A tryptophan one residue from the end of the target chain is the most distinctive feature of this site, and aromatic, aliphatic and basic side chains of the starting nanobody (VHH) gather around its ring. The target is a DUF3572 family protein from Alphaproteobacteria, possibly a single domain of it. All structures and effects described here are a structural model's predictions, plausible but untested by experiment.

Target sequence: MRHEDAHVLAIRTLGWMASQEGLLDGFLSVSGASAEDLRTQADDPDFLTGVLDYLLMEDRWVLECAAELGVQPETIMGARTVLGRGDLRHWT

Starting nanobody: QLQLVESGGGLVQAGGSLRLSCTASGSVKRMGWFRQGPGKEREFVAVIDWYDGSTYYVDSVKGRFTISRDNAKNTLYLQMNSLKSEDTAVYYCAAKRLFSFKTKYWGKGTRVTVSS

This is the structural model for those sequences.
């Protein structure tokens, strides 16, 4: 999986979470992110790893999201790995 | 608030080894080590992704330093081998909380002195 594919999948995951009752609000609560951050930070890989980490807390969410997006659950986990590795080089 | 407590610093002769530890008080997605030598700016040393354990190192420590984690103890390590006088610094633990993207938390630092 390329970094660009992982980035796009993470954005699609965020979109799916926004369509679900209570999921996005739960993420904002635990992350400290604001509604403004959703609008301004959606392309930030560091923000997107936070989104994926939240989804990955619940197997049911991963399965439902994967089904809706037409991907395997392992593809979502793979996106988290790829984005996390790319982000390490910007750790400053 | 996330608290980071470092330990393991000390005085060691060149060519020697030390292991640094840092325990986090809560869930993290990424942890790493930075250092600040006398009269220098703080510089990156190594980082580990808490999800899959992937690592990245500054070139000057590759092959000598190993970053690792123990998930059960919520603890970060830095094994420092073949130490040089240039490695003399205060070493800082840094972390980002699980789900967070804004705030990087810092420990108070642990001093490492490498005598020639």
């Amino acid at each position: 999986m390329r970094h660009e594919d992982a980035h796009v999948l993470a954005i699609r995951t965020l979109g799916w979470m926004a369509s679900q009752e209570g999921l996005l609000d739960g993420f904002l609560s635990v992350s400290g992110a604001s509604a403004e951050d959703l609008r301004t930070q959606a392309d930030d890989p560091d923000f997107l790893t936070g989104v994926l980490d939240y989804l990955l807390m619940e197997d049911r969410w991963v399965l439902e999201c994967a089904a809706e997006l037409g991907v395997q659950p392992e593809t979502i986990m793979g996106a988290r790995t790829v984005l996390g590795r790319g982000d390490l080089r910007h750790w400053t | 608030q996330l608290q980071l407590v470092e330990s393991g610093g000390g005085l060691v002769q060149a060519g020697g080894s030390l292991r640094l530890s840092c325990t986090a008080s809560g869930s993290v997605k990424r942890m790493g080590w930075f250092r600040q030598g006398p009269g220098k700016e703080r510089e990156f040393v190594a980082v580990i992704d808490w999800y899959d354990g992937s690592t990245y190192y500054v070139d000057s420590v590759k092959g000598r330093f190993t970053i690792s984690r123990d998930n059960a103890k919520n603890t970060l390590y830095l094994q420092m081998n073949s130490l040089k006088s240039e490695d003399t610094a205060v070493y800082y633990c840094a972390a980002k909380r699980l789900f967070s993207f804004k705030t990087k938390y810092w420990g108070k630092g642990t001093r490492v002195t490498v005598s020639s």

The site is mostly helical. Target W91 and L88 offer a nonpolar surface, with basic R80 and R85 and acidic D46 and D87 nearby. Binder F99 and F101 reach further patches around target Y54 and F47, respectively. Each design mutates the binder and is compared with the parent sequence, meaning the best one so far.

The first design changes D to L at position 52, where the aspartate forms a salt bridge with target R85. Predicted affinity is far lower. The leucine rests against target T81 and G84, but the salt bridge is gone, and other losses include the hydrogen bond from binder S54 to target R85. Nonpolar contact seems a poor exchange for a negative charge beside this arginine.

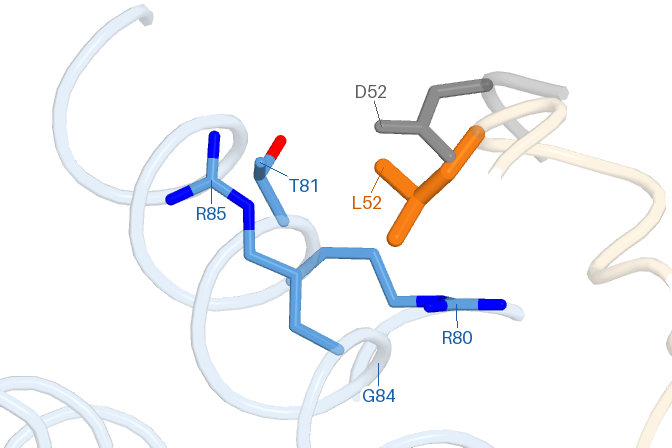
D to L at position 52, with the old side chain in gray, the new one in orange, and target R80, T81, G84 and R85 in blue. The close-ups each come from a single predicted structure, whose polar contacts are dashed; the description keeps to bonds found in a majority of the models.

Two mutations come together next: D to N at position 49 and F to H at position 99. Binder D49 pairs with target R80 and touches L88, while binder F99 lies among target V30, S31, D53, Y54 and M57. The design ranks far worse. The model cannot place this binder reliably, so there are no new contacts to interpret. The lost charge, the more polar ring or both could be responsible.

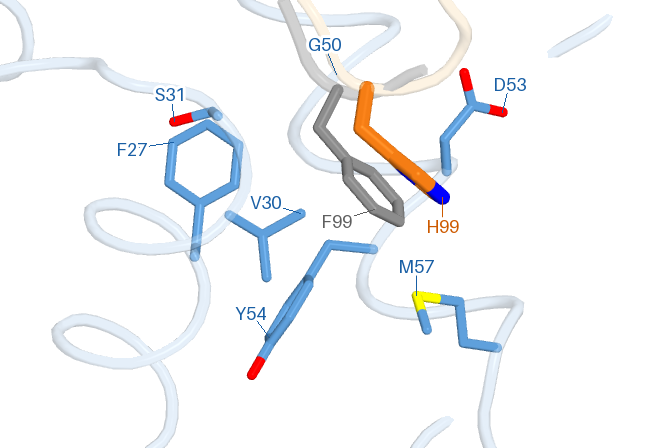
F to H at position 99, shown with target V30, S31, D53, Y54 and M57.

S to G at position 100 removes a side chain that only grazes target S31 and D46. This design is more likely to bind, by the model, and becomes the parent sequence. The glycine itself hardly meets the target, but binder R97 gains a hydrogen bond to the backbone of target V30. Glycine allows backbone angles that other residues resist, which may help the loop settle between binder F99 and F101.

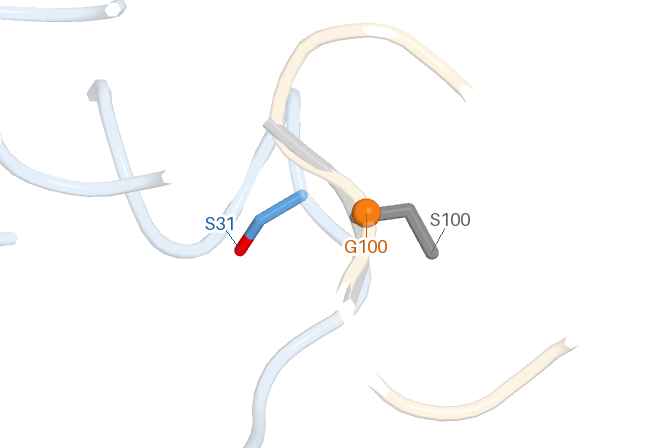
S to G at position 100, beside target S31.

K to R at position 29 replaces a lysine that forms a salt bridge with target D46 and hydrogen bonds to that residue's backbone and to target T49. Predicted affinity is lower. Arginine keeps the links to D46 but only leans against T49. Binder R30 loses contact with target L88, and binder F44 and K96 with target W91. The larger charged group may be hard to accommodate next to binder R30.

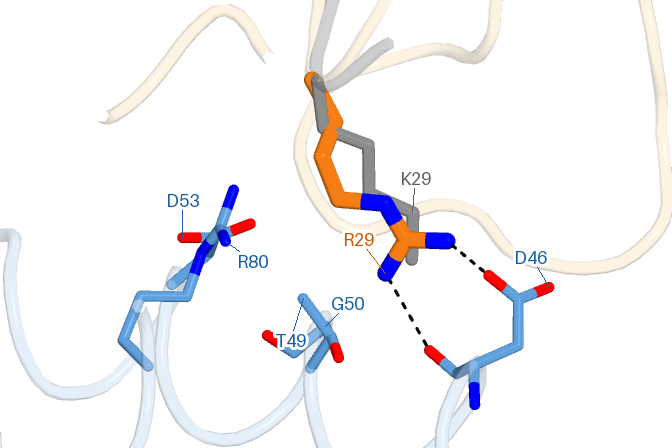
K to R at position 29, with target D46, T49, D53 and R80.

The mutation D to S at position 49 shortens the side chain that pairs with target R80 and lies against L88. The result ranks far worse than the parent sequence. Serine only brushes target G84 and L88, binder Y51 trades target L56 for T81, and binder S54 loses its hydrogen bond to target R85. The charge pair with R80 probably holds this region in place, which would also fit the earlier design carrying asparagine here.

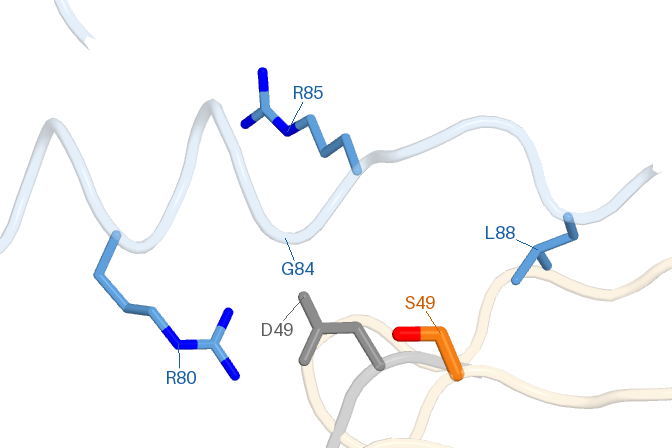
D to S at position 49, among target R80, G84, R85 and L88.

Binder F101 spreads across target A33, D37, Q41, D46 and F47. With F to D at position 101, the design is much less likely to bind, by the model. The aspartate finds no lasting partner, binder R97 loses its hydrogen bond to target V30, and binder K102 switches from target D37 to D44. The likely cost is both the missing ring and a negative charge set beside the target's own acids.

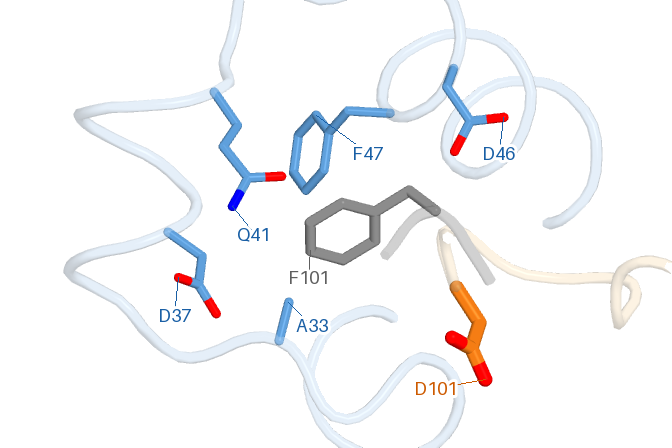
F to D at position 101, with target A33, D37, Q41, D46 and F47.

Another design combines K to R at position 29 with Y to F at position 51. The lysine bonds to target D46 and T49, and the tyrosine rests on target L56 and R80. The pair ranks worse. Phenylalanine keeps the tyrosine's contacts, while arginine adds a salt bridge to target D53 and again gives up the hydrogen bond to T49. Since the arginine alone also ranks worse, it may account for the result, and the value of the tyrosine hydroxyl remains unclear.

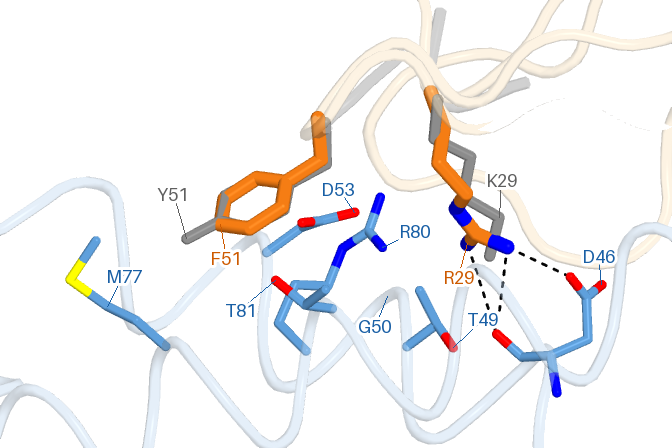
K to R at position 29 and Y to F at position 51, with target D46, T49, D53, M77, R80 and T81.

S to V at position 54 replaces a serine that touches target R85 and hydrogen bonds to it. The model gives a lower predicted affinity. Valine contacts both target R85 and L88, but it has no hydroxyl for the hydrogen bond. That loss may matter, as may the bulk of a branched side chain in this space.

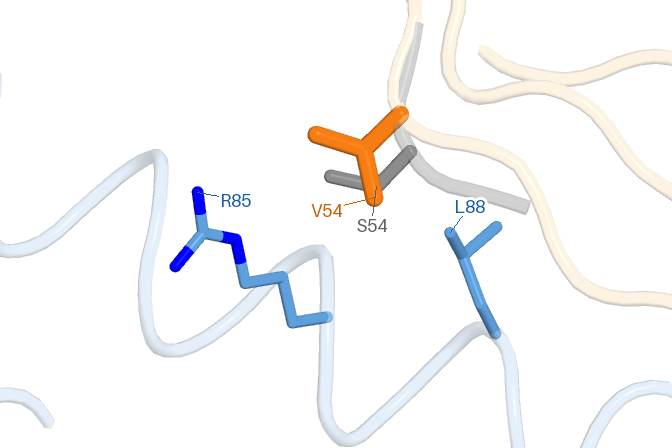
S to V at position 54, next to target R85 and L88.

F to V at position 101 puts a smaller nonpolar group where the ring covers target A33, D37, Q41, D46 and F47. Predicted affinity falls sharply. Valine makes only a glancing contact with target S31. Because it carries no charge, repulsion cannot be the whole explanation for the losses at this position, and the patch appears to need the reach and broad face of phenylalanine.

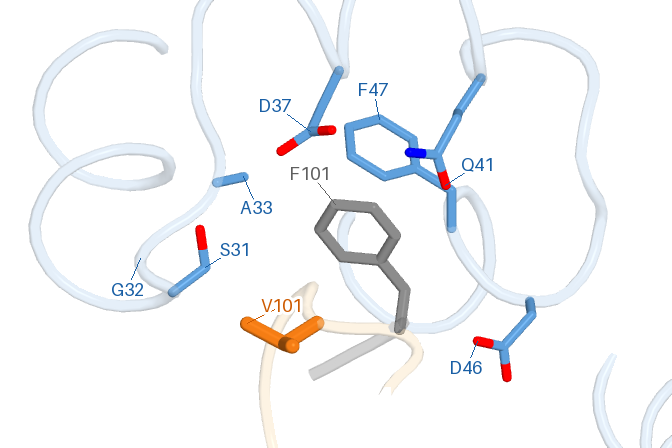
F to V at position 101, shown with target S31, A33, D37, Q41, D46 and F47.

Binder R30 forms salt bridges with target D46 and D87 and lies along D87, L88 and W91. Changing R to L at position 30 leaves the ranking about the same, and the parent sequence stays. Leucine keeps the contacts with target L88 and W91, and binder A94 now touches W91 too. The arginine's salt bridges apparently bring little net benefit, or else nonpolar packing makes up for them.

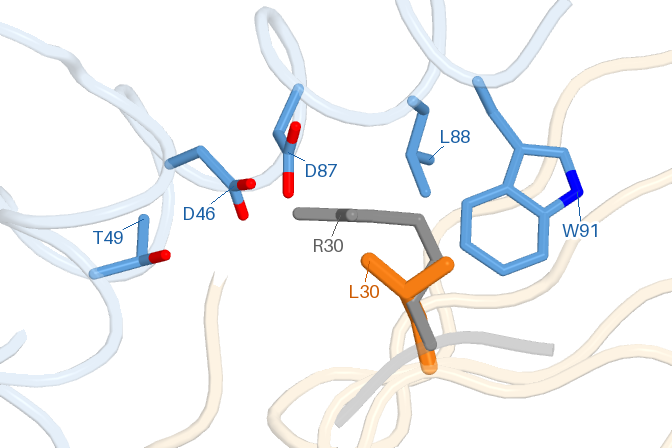
R to L at position 30, with target D46, D87, L88 and W91.

F to W at position 99 enlarges the ring that sits among target V30, S31, D53, Y54 and M57. By the model, this design is less likely to bind. Tryptophan retains contact only with target S31. Its double ring probably cannot seat where phenylalanine does, suggesting that shape matters here as well as aromatic character.

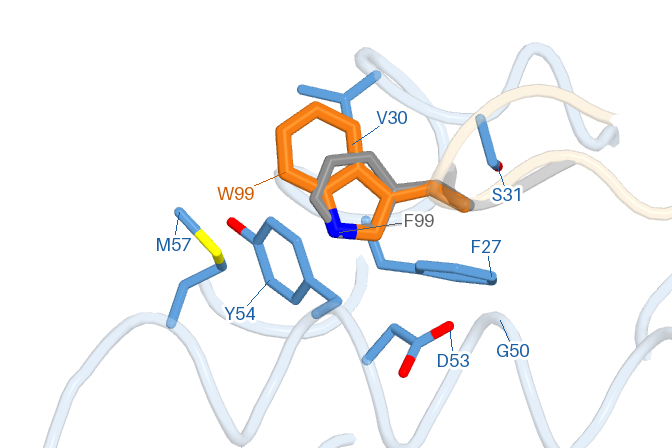
F to W at position 99, among target V30, S31, D53, Y54 and M57.

V to N at position 47 brings a polar group to a spot where valine touches target L88 and W91. Predicted affinity is essentially unchanged, and the mutation is not carried forward. Asparagine keeps those contacts and adds a hydrogen bond to the backbone of target L88, while target W91 gains binder A94 as a neighbor and loses binder F44. The new bond may just repay the cost of taking an amide out of water.

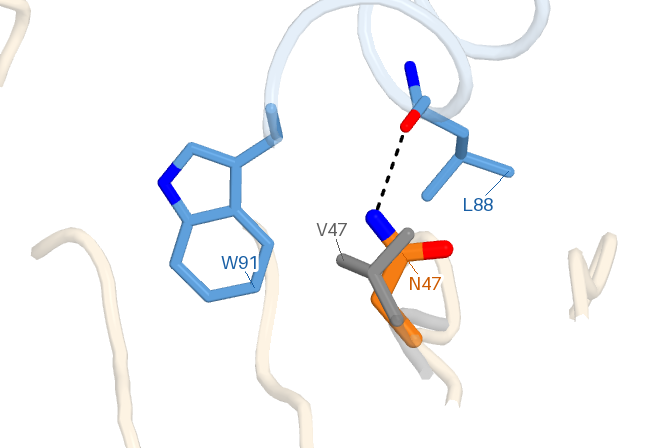
V to N at position 47, beside target L88 and W91.

With F to M at position 99, a flexible chain replaces the ring held by target V30, S31, D53, Y54 and M57. This design ranks far worse. Methionine leaves that patch for target T49, and the links from binder R97 to target V30 and from binder K102 to target D37 disappear. Taken with the tryptophan result, this suggests that a rigid ring of phenylalanine's size both fills the patch and steadies the loop.

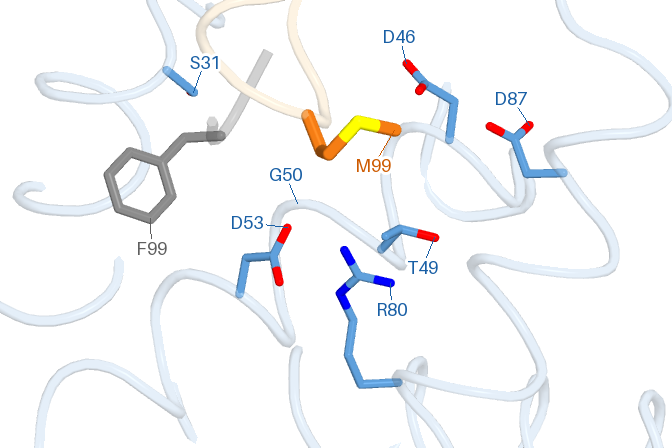
F to M at position 99, with target S31, D46, T49, G50 and D53.

K to R at position 29 now comes with T to I at position 103. The lysine bonds to target D46 and T49, whereas the threonine has no persistent contact with the target. The combination has lower predicted affinity. Isoleucine likewise stays off the target, and arginine touches T49 without a hydrogen bond. Binder K102 gains a backbone hydrogen bond to target D46, but binder Y56 loses target L88. The outcome resembles that of the arginine alone, so the isoleucine shows no clear effect.

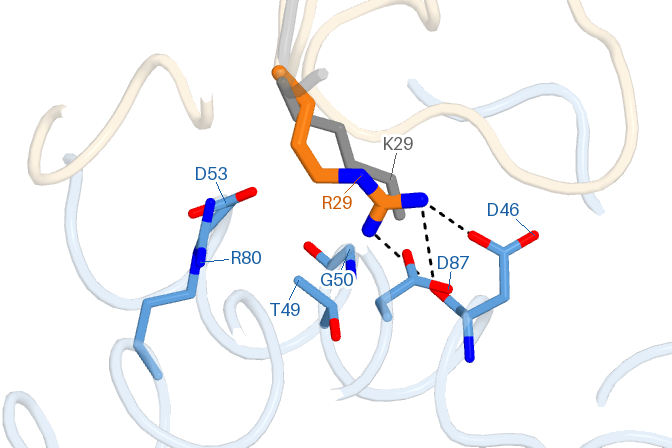
K to R at position 29, shown with target D46, T49, D53 and D87.

S to T at position 54 adds a methyl group to the serine that hydrogen bonds to target R85. The design ranks worse. Threonine preserves the bond and also reaches target L88, so the contacts do not explain the drop. Valine and threonine both branch close to the backbone, and that shared shape may suit this position poorly, with or without a hydroxyl.

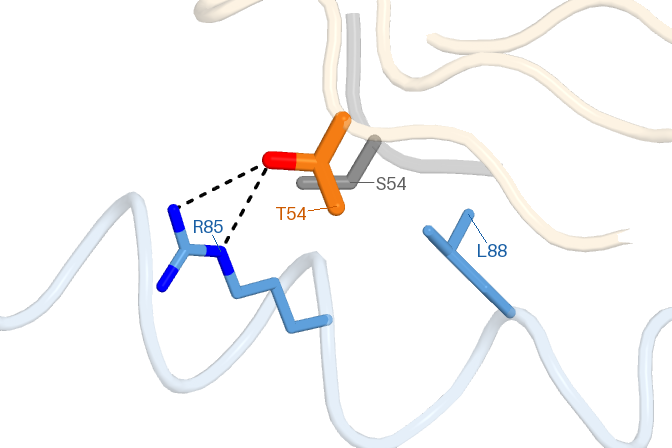
S to T at position 54, with target R85 and L88.

Binder L98 rests against target D53. After L to Q at position 98, the design is about as likely to bind as before, by the model, and the leucine is retained. Glutamine makes the same contact. The position seems to accept either a polar or a nonpolar side chain of roughly this size.

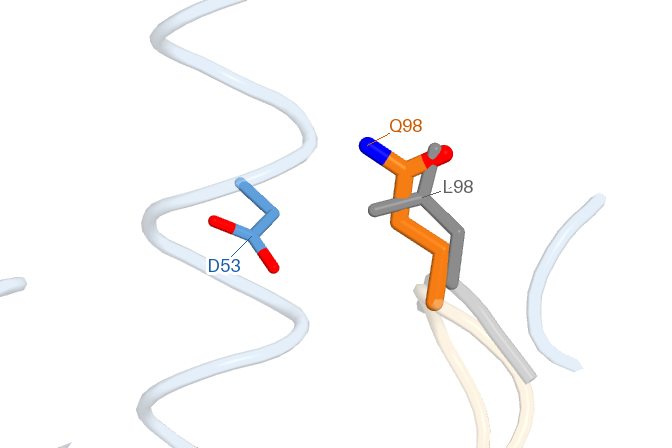
L to Q at position 98, next to target D53.

R to A at position 30 removes most of the side chain that pairs with target D46 and D87 and lies along L88 and W91. Predicted affinity is higher, and this becomes the parent sequence, with G100 retained. Alanine touches only target W91. Binder K96 takes up a salt bridge with target D87, and binder K102 exchanges its salt bridge to target D37 for a backbone hydrogen bond to D46. Leucine also removes the charge but brings no gain, so the benefit probably comes from the space that alanine frees.

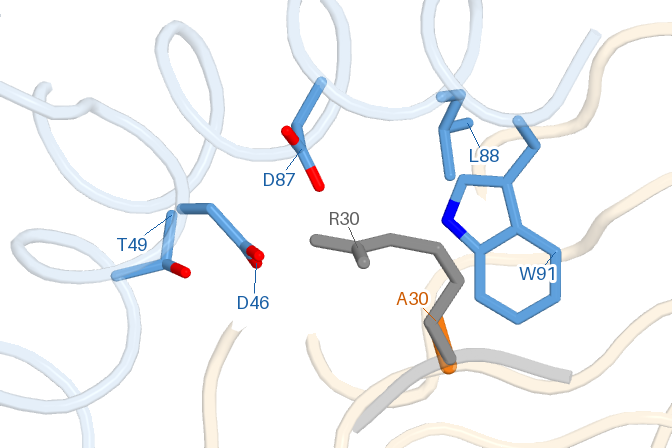
R to A at position 30, among target D46, T49, D87, L88 and W91.

On this parent sequence, K to R at position 29 and T to I at position 103 are made together again. As before, the lysine bonds to target D46 and T49, and the threonine has no stable target partner. The design ranks better, and both mutations are kept. Arginine holds on to target D46, rests on T49 and now also forms a salt bridge with D87, while binder K96 loses its packing against target D46 but keeps the charge pair. Isoleucine still makes no lasting contact. The same mutations rank worse when the binder has R30, so A30 plausibly opens the way for R29 to reach target D87, although the shares of R29 and I103 cannot be separated.

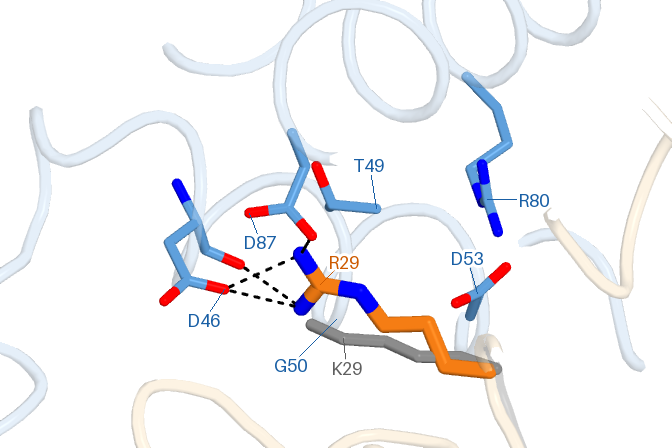
K to R at position 29, with target D46, T49, D53, R80 and D87.

The best design overall carries K to R at position 29, R to A at position 30, S to G at position 100 and T to I at position 103. It ranks far better than the starting nanobody, and the model is confident in its interface.

Final sequence: QLQLVESGGGLVQAGGSLRLSCTASGSVRAMGWFRQGPGKEREFVAVIDWYDGSTYYVDSVKGRFTISRDNAKNTLYLQMNSLKSEDTAVYYCAAKRLFGFKIKYWGKGTRVTVSS

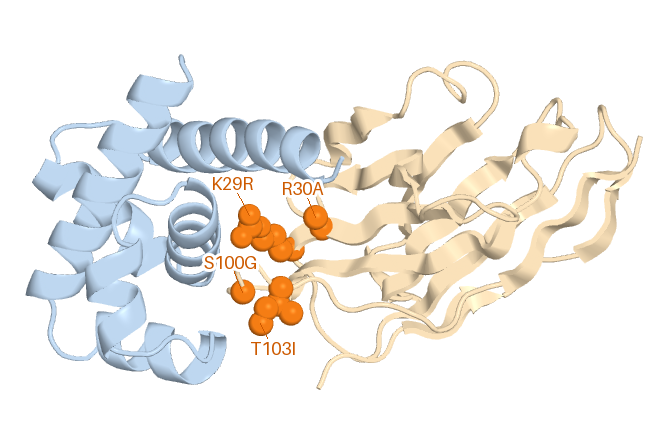
The whole final complex, with the target in pale blue, the binder in pale orange and the side chains that differ from the start as orange spheres.

Against this target, the predictions favor phenylalanine at binder positions 99 and 101, the first against target V30, Y54 and M57 and the second against target A33 and F47. They disfavor a larger ring or a flexible chain at 99, and a short or acidic side chain at 101. Glycine between the two is preferred to serine. Facing target R80 and R85, they favor the negative charges of binder D49 and D52 and a small, unbranched serine at 54. Neutral replacements for those acids and branched side chains at 54 are best avoided.

At target D46 and D87, the model prefers positive charge from binder R29 and K96 with a small alanine at 30, an arrangement seen together with I103, and it disfavors arginines at both 29 and 30. Target W91 stays surrounded by binder A30, F34, F44, V47, K96 and K104, while binder positions 47 and 98 each tolerate an amide. An added contact does not by itself raise predicted affinity, and a mutation's value can reverse when its neighbor changes.